Side-chain requirements of a nanobody designed against a Leadbetterella byssophila NLP/P60 protein

The chosen site on the NLP/P60 protein of Leadbetterella byssophila poses a mixed chemical problem. Hydrophobic side chains lie among glutamates, basic residues and loop backbone, so a binder must cover nonpolar surface without stranding polar groups. Here a nanobody is altered stepwise, and each variant is compared with the template, meaning the best design so far. All structures and changes in binding come from a model's predictions, not from measurement.

Target sequence: MRKQILLIALVLFFASCKKNSAPAANKNQILPDIALRYKGTPYKYGGNTAQGMDCSGLVFRTFAELNRSFPRSSYEQAEIFPSVPQSQIREGDLLYFKIGKTKQINHTGIVTRVVNKETIMFIHSSSSAGVREDNLYSKYWAPKFVKATRPKI

Starting nanobody: DVQLVESGGGLVQPGGSLRLSCAYSGSISSFGTMDWYRQAPGKERELVAGIFRLRRSGADSTNYADSVKGRFTISRDSAKNTVYLQMNSLKPEDTAVYYCNAVNYTTTGADEYWGQGTQVTVSS

In silico complex, binder last:
């Protein structure tokens, strides 16, 4: 119901903004804009709905809203799109992390805002707090960062 | 450019099996996505199964709609430029036109391709 309304509004927005639709960087905002609609969703292991999501479930759901398939696990998601250097991270990139003592990627999120070279916000489903934004360069997240990848949509 | 041609549809009794094939021409990049969708009369097109090539290993990862898990299997034969959908334990609600879809990622974006579809009818 909300998704159908949003899809209709998105189409009408593009059509109605023909003269002023020059914000051509809108492709970079497609995934972040979808993911931000889930902010506040509680964490749920294995979940991918507005009732509860895990980290890769948020990303999986974001692609599903574009009628695109995507792997369910974060470590496989990390293998689909090309990597980008950390210095070139931009809105819409996917971030991948290792939390705890692991050799495998086990956490992921979507870049929502590049504020400056020391503040890059990403949205993710935190096991402690659900879907929220955090800073890549925070004391907690910076040492866990593995790589960024760039979706092409 | 890429062309997709589905085959293998037909009429089958409930509980039966069919294998759909999607032959593709042209070069799909080393990290393409290929999917099967279906559309029943009067319904929206829905994703059935997807197959993804993992960049590091070259192995395939797969995903399925809940309604077909355990009954359908997607697979790829890169030597034959073909993706398959093995459909077992077919039910009347599986009746639909089945479409192959491919997304080829380029430096400027994503190119999406669709086949014409193949009819699957499950009826006694």
């Amino acid at each position: 119901m909300r998704k159908q309304i949003l899809l209709i509004a998105l189409v009408l927005f593009f059509a109605s903004c023909k003269k002023n639709s020059a914000p051509a960087a809108n492709k970079n905002q497609i995934l972040p804009d979808i993911a931000l609609r889930y902010k506040g969703t509680p964490y749920k292991y294995g979940g991918n709905t507005a009732q509860g999501m895990d980290c890769s479930g948020l990303v999986f759901r974001t692609f599903a809203e574009l009628n695109r398939s995507f792997p369910r696990s974060s470590y496989e998601q990390a293998e689909i799109f090309p990597s980008v250097p950390q210095s070139q991270i931009r809105e819409g990139d996917l971030l991948y992390f290792k939390i705890g003592k692991t050799k495998q990627i086990n956490h992921t999120g979507i870049v929502t805002r590049v504020v400056n070279k020391e503040t890059i916000m990403f949205i993710h489903s935190s096991s402690s707090a659900g879907v929220r934004e955090d800073n890549l360069y925070s004391k907690y997240w910076a040492p866990k960062f593995v790589k960024a990848t760039r979706p092409k949509i | 450019d890429v062309q997709l041609v589905e085959s293998g549809g037909g009429l089958v009794q409930p509980g039966g099996s069919l294998r759909l094939s999607c032959a593709y021409s042209g070069s799909i990049s080393s990290f393409g996505t290929m999917d099967w969708y279906r559309q029943a009369p009067g319904k929206e097109r829905e994703l059935v199964a997807g197959i993804f090539r993992l960049r590091r290993s070259g192995a395939d990862s797969t995903n399925y709609a809940d309604s077909v898990k355990g009954r359908f299997t997607i697979s790829r034969d890169s030597a034959k430029n073909t993706v398959y959908l093995q459909m077992n334990s077919l039910k009347p609600e599986d009746t639909a036109v089945y479409y192959c879809n491919a997304v080829n990622y380029t430096t400027t974006g994503a190119d999406e391709y669709w086949g014409q579809g193949t009819q699957v009818t499950v009826s006694s």

Numbering is sequential along each chain rather than following an antibody scheme. Initially, the nanobody's CDR2 loop lies across target residues Ser69 to Pro82, and CDR3 reaches target Phe81 and Lys152. Asp35 of CDR1 hydrogen-bonds to target Ser69, while framework residues meet target Phe60, Asn67, Ser69 and Glu76.

The first step, Arg55Gly in CDR2, is predicted to be strongly deleterious. The arginine lies against target Glu79, Ile80, Phe81 and Pro82 and shares a main-chain hydrogen bond with Glu79. With glycine, the model finds no reliable binding arrangement. Deleting the side chain removes its packing and may also loosen the loop.

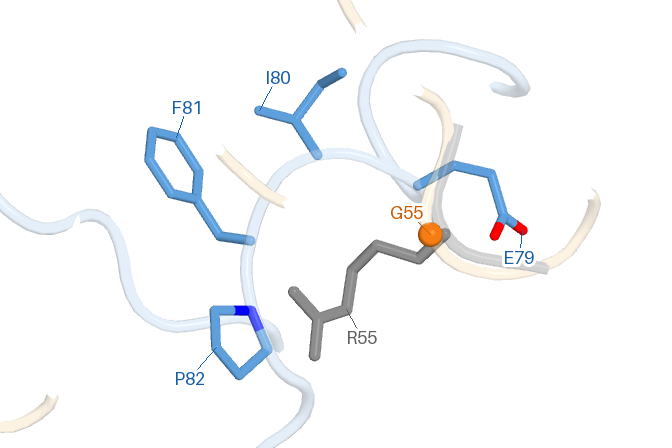
Arg55Gly overlaid on the earlier pose near target Glu79, Ile80, Phe81 and Pro82, with the old side chain gray, the new orange and the target blue. Only one of the repeated predictions is pictured each time, with dashes for its possible hydrogen bonds; only those that persist from model to model count as bonds in the text.

Gly109Thr, in CDR3, is predicted to be beneficial and gives the new template. Glycine grazes target Lys152 and Ile153, and threonine only grazes Lys152. However, nanobody Tyr105 gains packing on target Ile80, and nanobody Ala110 on Lys152. The branched residue may therefore act indirectly, by restricting the loop's shape.

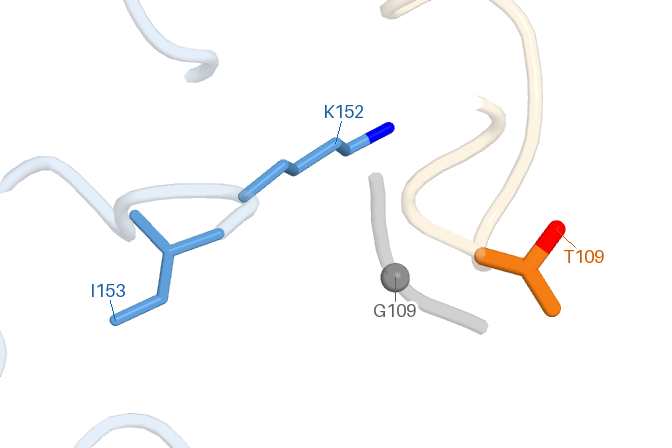
Gly109Thr near target Lys152 and Ile153.

Combining Phe52Leu and Leu54Phe in CDR2 with Tyr105Lys in CDR3 is predicted to be strongly deleterious. In the template, Phe52 covers target Ser69, Phe70, Pro71 and Ile80, Leu54 rests on Glu76 and Glu79, and Tyr105 on Ile80, Phe81 and Lys152. The variant cannot be placed with confidence. Three packing residues change at once, so their effects are inseparable.

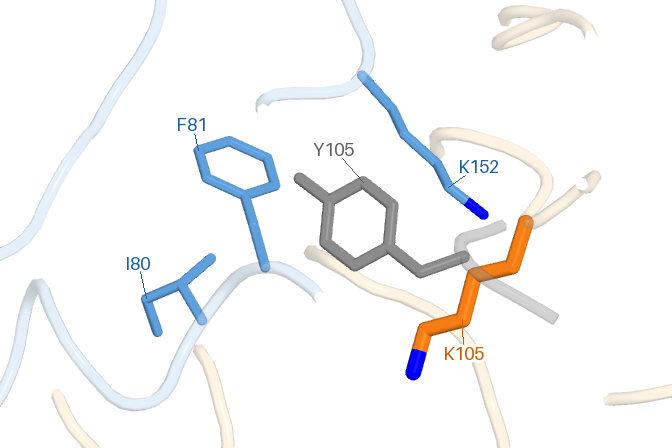
Tyr105Lys overlaid on the earlier pose, with target Ile80, Phe81 and Lys152.

Phe52Ile alone is also predicted to be strongly deleterious. Isoleucine still touches target Phe70 and Pro71 but no longer reaches Ser69 or Ile80. Nanobody Arg55 also loses its main-chain pairing with Glu79 and its packing on Phe81. A short, branched side chain apparently cannot span this patch as the flat ring does.

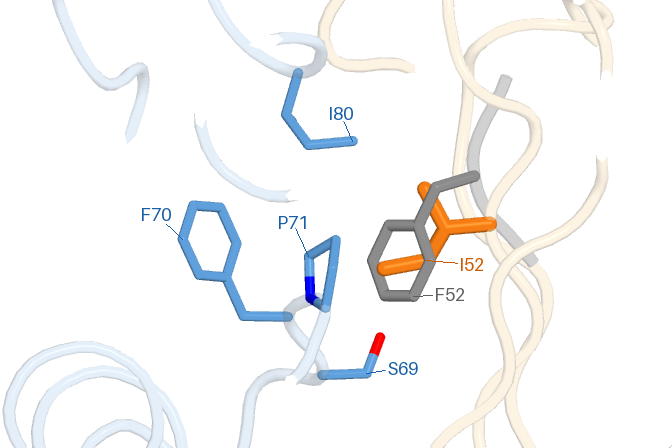
Phe52Ile with target Ser69, Phe70, Pro71 and Ile80.

The next step, Arg56Ser in CDR2, is predicted to be beneficial and is carried forward. Arg56 forms a salt bridge with target Glu79 in the starting design, but in the template only its backbone hydrogen bond remains. Serine keeps that bond and adds one from its hydroxyl, which may suit the carboxylate better than a long, mobile side chain. Nanobody Asp111 also gains a salt bridge with target Lys152, replacing the packing by Ala110.

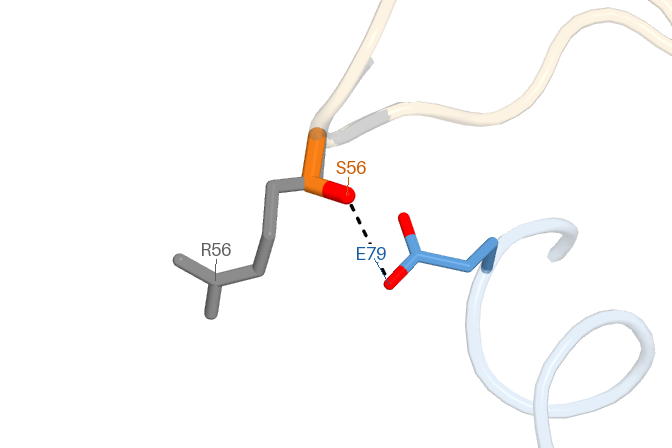
Arg56Ser beside target Glu79.

Arg55Lys is predicted to be neutral, and the template stands. Lysine retains a backbone hydrogen bond to target Glu79, but lacks arginine's main-chain pairing, its packing from Glu79 to Pro82 and its bond to the Ile80 backbone. The Asp111 salt bridge disappears too. Those additional contacts thus seem dispensable, at least with lysine here.

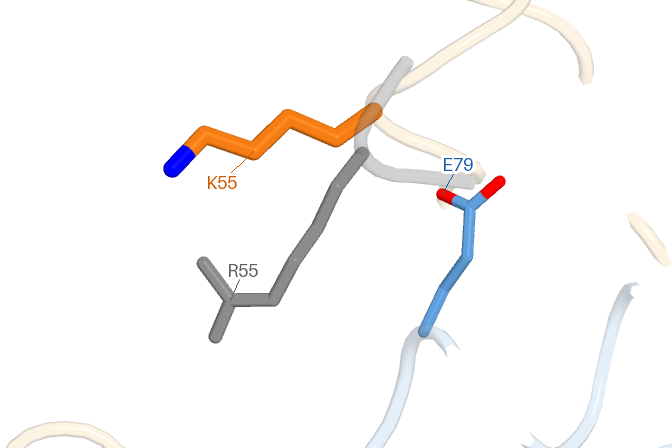
Arg55Lys beside target Glu79, with the old binder overlaid on the new pose.

For Thr106Val in CDR3, the predicted effect is neutral, and the mutation is not kept. Although the threonine backbone bonds to target Lys152 in the starting design, neither residue makes a persistent target contact at this stage. Exchanging a hydroxyl for a methyl preserves shape and appears to matter little.

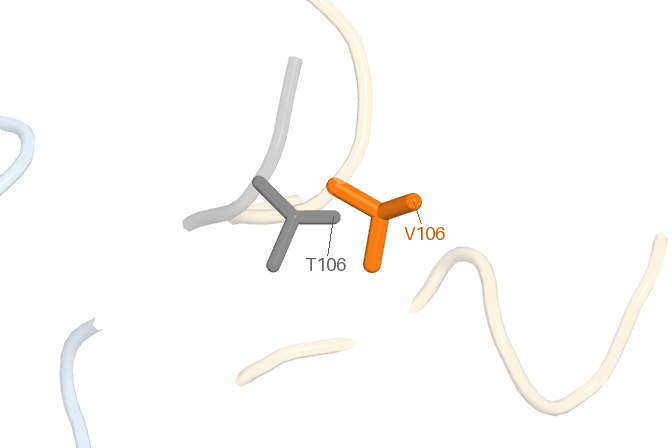
Thr106Val, with the old binder overlaid on the new pose and no target residue near enough to draw.

Together, the CDR2 mutations Phe52Trp, Arg55Gly and Ser56Asn are predicted to be strongly deleterious. They enlarge the ring over target Pro71 and Ile80 and replace two residues bonded to Glu79, and no dependable complex emerges. Arg55Gly has a similar effect alone in the first step, so this says little about tryptophan or asparagine.

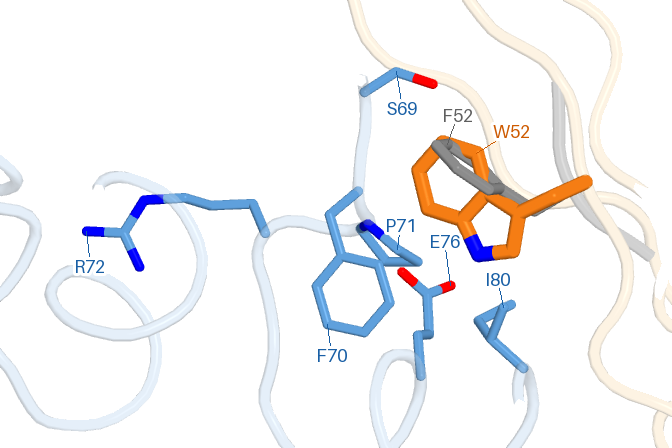
Phe52Trp overlaid on the earlier pose, with target Ser69, Phe70, Pro71, Arg72, Glu76 and Ile80.

Leu54Lys is predicted to be strongly deleterious. Leucine packs against target Glu76 and Glu79, whereas lysine touches only Glu79 and forms no salt bridge. Nanobody Val103 and Ala110 gain contacts with target Arg68 and Ile153, respectively, but Asp111 loses its pairing with Lys152. Despite their charge, these glutamates seem to offer mainly a packing surface at this position.

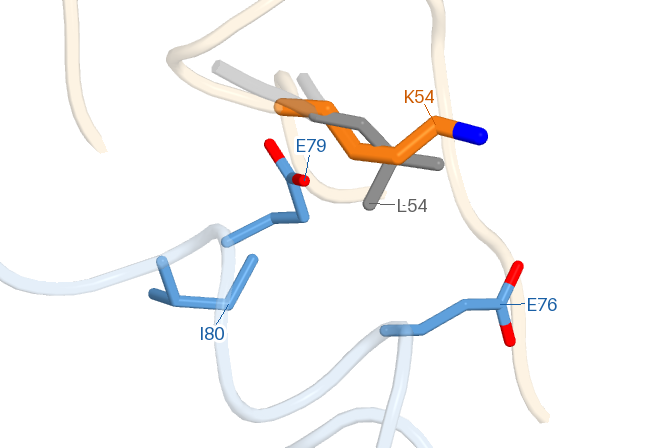
Leu54Lys with target Glu76, Glu79 and Ile80.

A step combining Asp35Ser, Phe52Tyr and Tyr105Lys, one in each CDR, is predicted to be strongly deleterious. Ser35 keeps the hydrogen bond to target Ser69, and Tyr52 keeps the ring's packing while adding a bond to the Phe70 backbone. Lys105 holds Ile80 and Phe81 but loses Lys152. Repulsion between the two lysines is plausible, although no mutation is isolated.

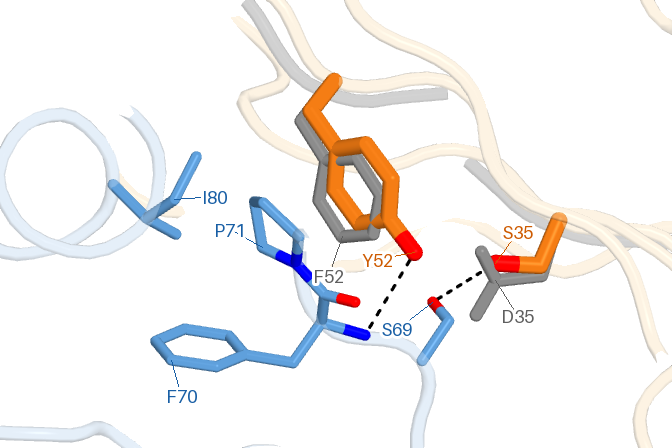
Phe52Tyr and Asp35Ser with target Ser69, Phe70, Pro71 and Ile80.

Arg55Ser is likewise predicted to be strongly deleterious. The serine hydroxyl bonds to the backbone of target Glu79, but the residue's own backbone bonds and its packing are gone. At target Lys152, packing by nanobody Ala110 replaces the Asp111 salt bridge. Since lysine tolerably sheds the same packing, the altered backbone bonding may matter more.

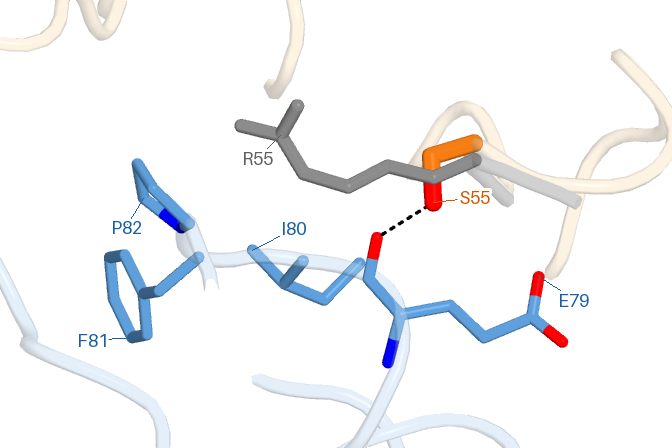
Arg55Ser with target Glu79, Ile80, Phe81 and Pro82.

With Arg55His, the predicted effect is again strongly deleterious. Histidine keeps only a backbone hydrogen bond to target Glu79, just as lysine does. That bond is therefore not sufficient, and the contacts do not explain why the two substitutions differ.

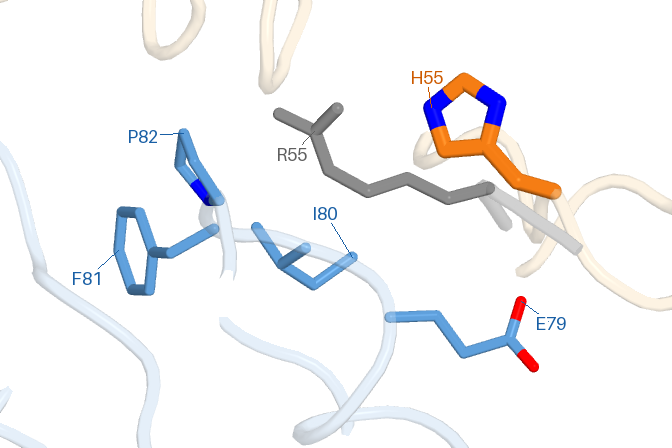
Arg55His with target Glu79, Ile80, Phe81 and Pro82.

Gly32Ala in CDR1, Arg55Lys in CDR2 and Val103Ala in CDR3 are jointly predicted to be beneficial, and all three enter the template. Position 32 has no lasting target contact before or after, Ala103 gives up valine's slight touch on target Arg68, and Lys55 keeps a backbone bond to Glu79. Nanobody Tyr105 gains a hydrogen bond to Arg68, and Ala110 packs on Lys152 as the Asp111 salt bridge is lost. Because Arg55Lys alone is neutral, the alanines probably contribute, perhaps by adjusting the loops, but neither can be credited individually.

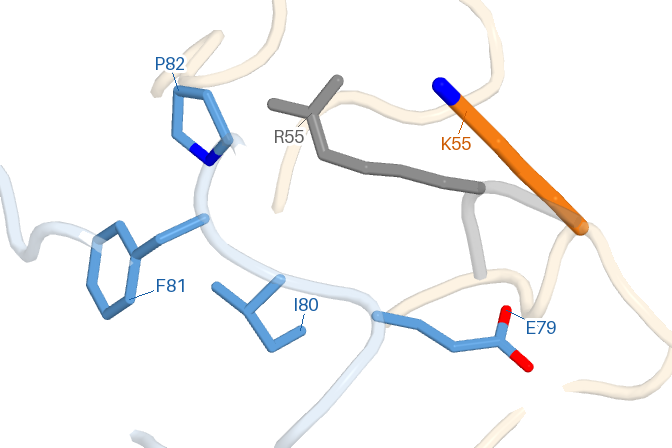
Arg55Lys with target Glu79, Ile80, Phe81 and Pro82.

On this template, Phe52Ile is predicted to be deleterious, though less severely than before. Phenylalanine now packs only on target Ile80, and isoleucine does the same. Elsewhere, nanobody Asn63 loses a hydrogen bond to the target Phe70 backbone, and Tyr105 loses contact with Ile80. The ring may help to position its neighbours.

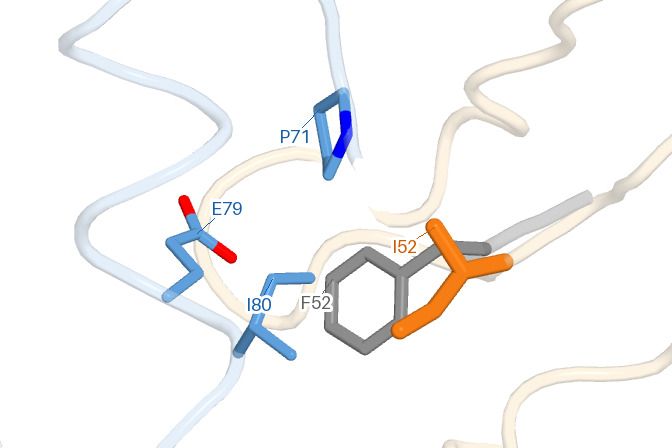
Phe52Ile with target Pro71, Glu79 and Ile80.

Lys55Thr is predicted to be neutral and is not adopted. Threonine preserves the backbone hydrogen bond to target Glu79 and adds a side-chain bond, while nanobody Thr107 gains packing on target Pro82. Length and positive charge thus appear unnecessary at position 55 in this template. The contrast with serine could reflect either the methyl group or the changed background.

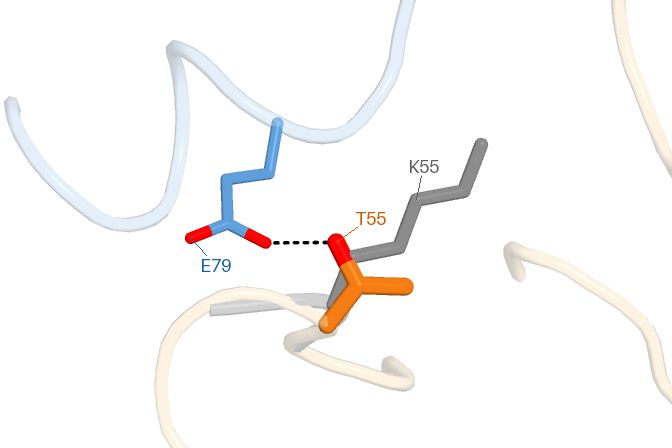
Lys55Thr beside target Glu79.

Gly50Asn, at the start of CDR2, is predicted to be strongly deleterious. Glycine only brushes target Ser69, and with asparagine the model settles on no trustworthy complex. Ser69 already meets nanobody Asp35 and Leu47, so there may be no room for another side chain.

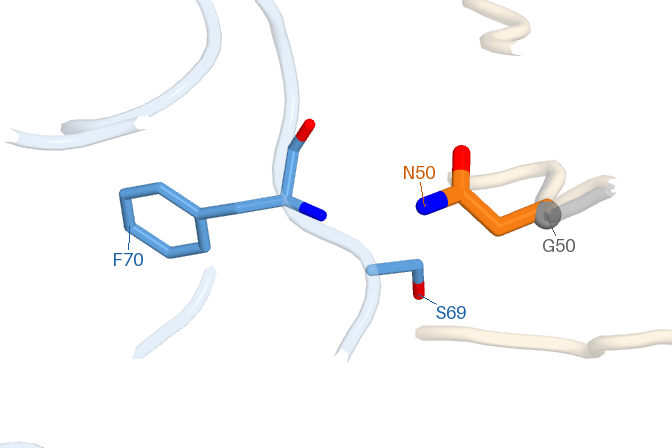
Gly50Asn overlaid on the earlier pose, with target Ser69 and Phe70.

Gly50His is predicted to be strongly deleterious as well. A rigid ring replaces glycine next to target Ser69, and the binding arrangement is again uncertain. Two different side chains giving the same result suggests that glycine's value lies in the space it leaves.

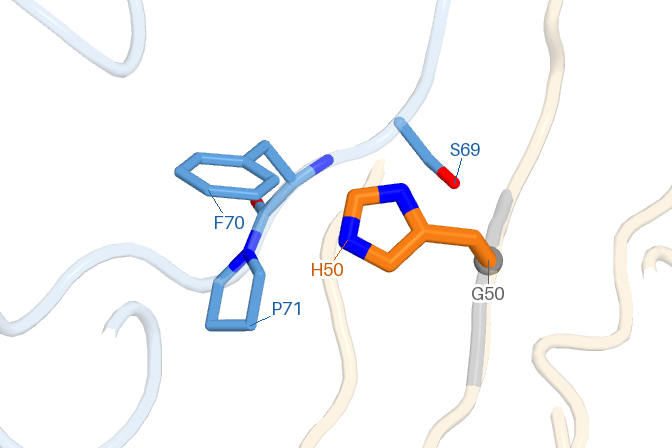
Gly50His overlaid on the earlier pose, with target Ser69, Phe70 and Pro71.

The combination of Phe52Ala, Leu54Ile and Tyr105Ile is predicted to be strongly deleterious. Ala52 scarcely reaches target Ile80, while Ile54 preserves packing on Glu76 and Glu79. Ile105 retains Ile80 and Phe81 but loses Lys152 and the hydrogen bond to Arg68, which nanobody Leu47 now touches. Removal of two aromatic rings is a likely cause, though their shares are unknown.

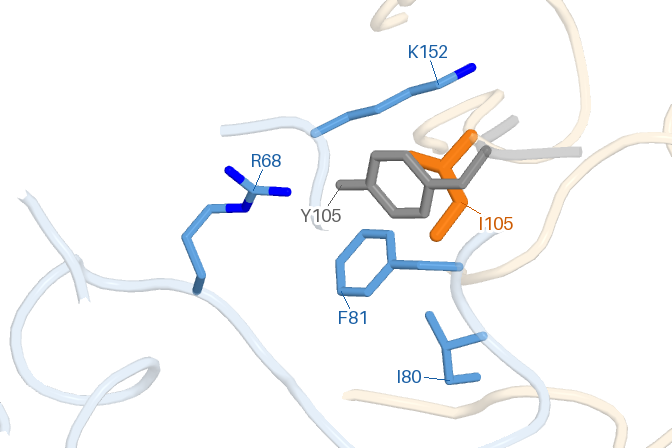
Tyr105Ile with target Arg68, Ile80, Phe81 and Lys152.

The best design overall carries Gly32Ala, Arg55Lys, Arg56Ser, Val103Ala and Gly109Thr. It is predicted to bind far better than the starting nanobody, with a confidently modelled interface.

Final nanobody: DVQLVESGGGLVQPGGSLRLSCAYSGSISSFATMDWYRQAPGKERELVAGIFRLKSSGADSTNYADSVKGRFTISRDSAKNTVYLQMNSLKPEDTAVYYCNAANYTTTTADEYWGQGTQVTVSS

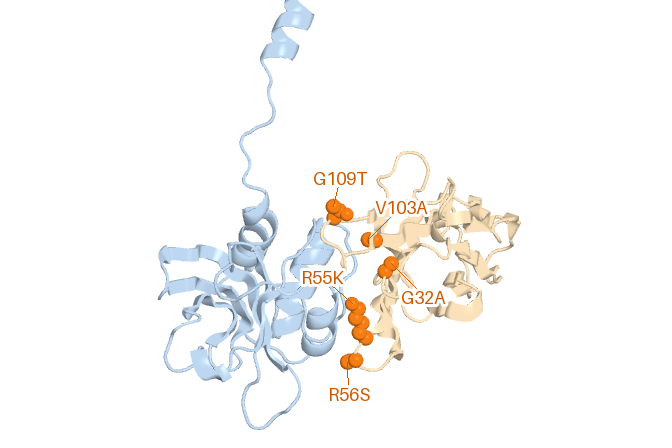
The final complex, with the target pale blue, the nanobody pale orange and side chains that differ from the start as orange spheres.

The predictions favor a binder that covers target Ile80 and Phe81 with aromatic rings and hydrogen-bonds to Glu79. On the nanobody, this means phenylalanine at 52 and probably tyrosine at 105, which also reaches target Arg68 and Lys152 but is never changed alone. Position 54 suits leucine against the target's glutamates, and 56 suits serine, which bonds to Glu79 through both backbone and hydroxyl. Position 55 accepts arginine, lysine or, in the later template, threonine, each with a backbone bond to Glu79. Around this core, nanobody Asp35, Tyr37, Ser61 and Asn63 supply hydrogen bonds to target Ser69, Asn67, Glu76 and Phe70, respectively, although their necessity is not established. Threonine at 109 and the paired alanines at 32 and 103 are favored despite little direct contact.

The predictions disfavor replacing Gly50 with a bulky residue, exchanging the ring at 52 for an aliphatic side chain, and placing glycine, serine or histidine at 55. They also disfavor lysine at 54: on this acidic patch, close fit appears to count for more than opposite charge.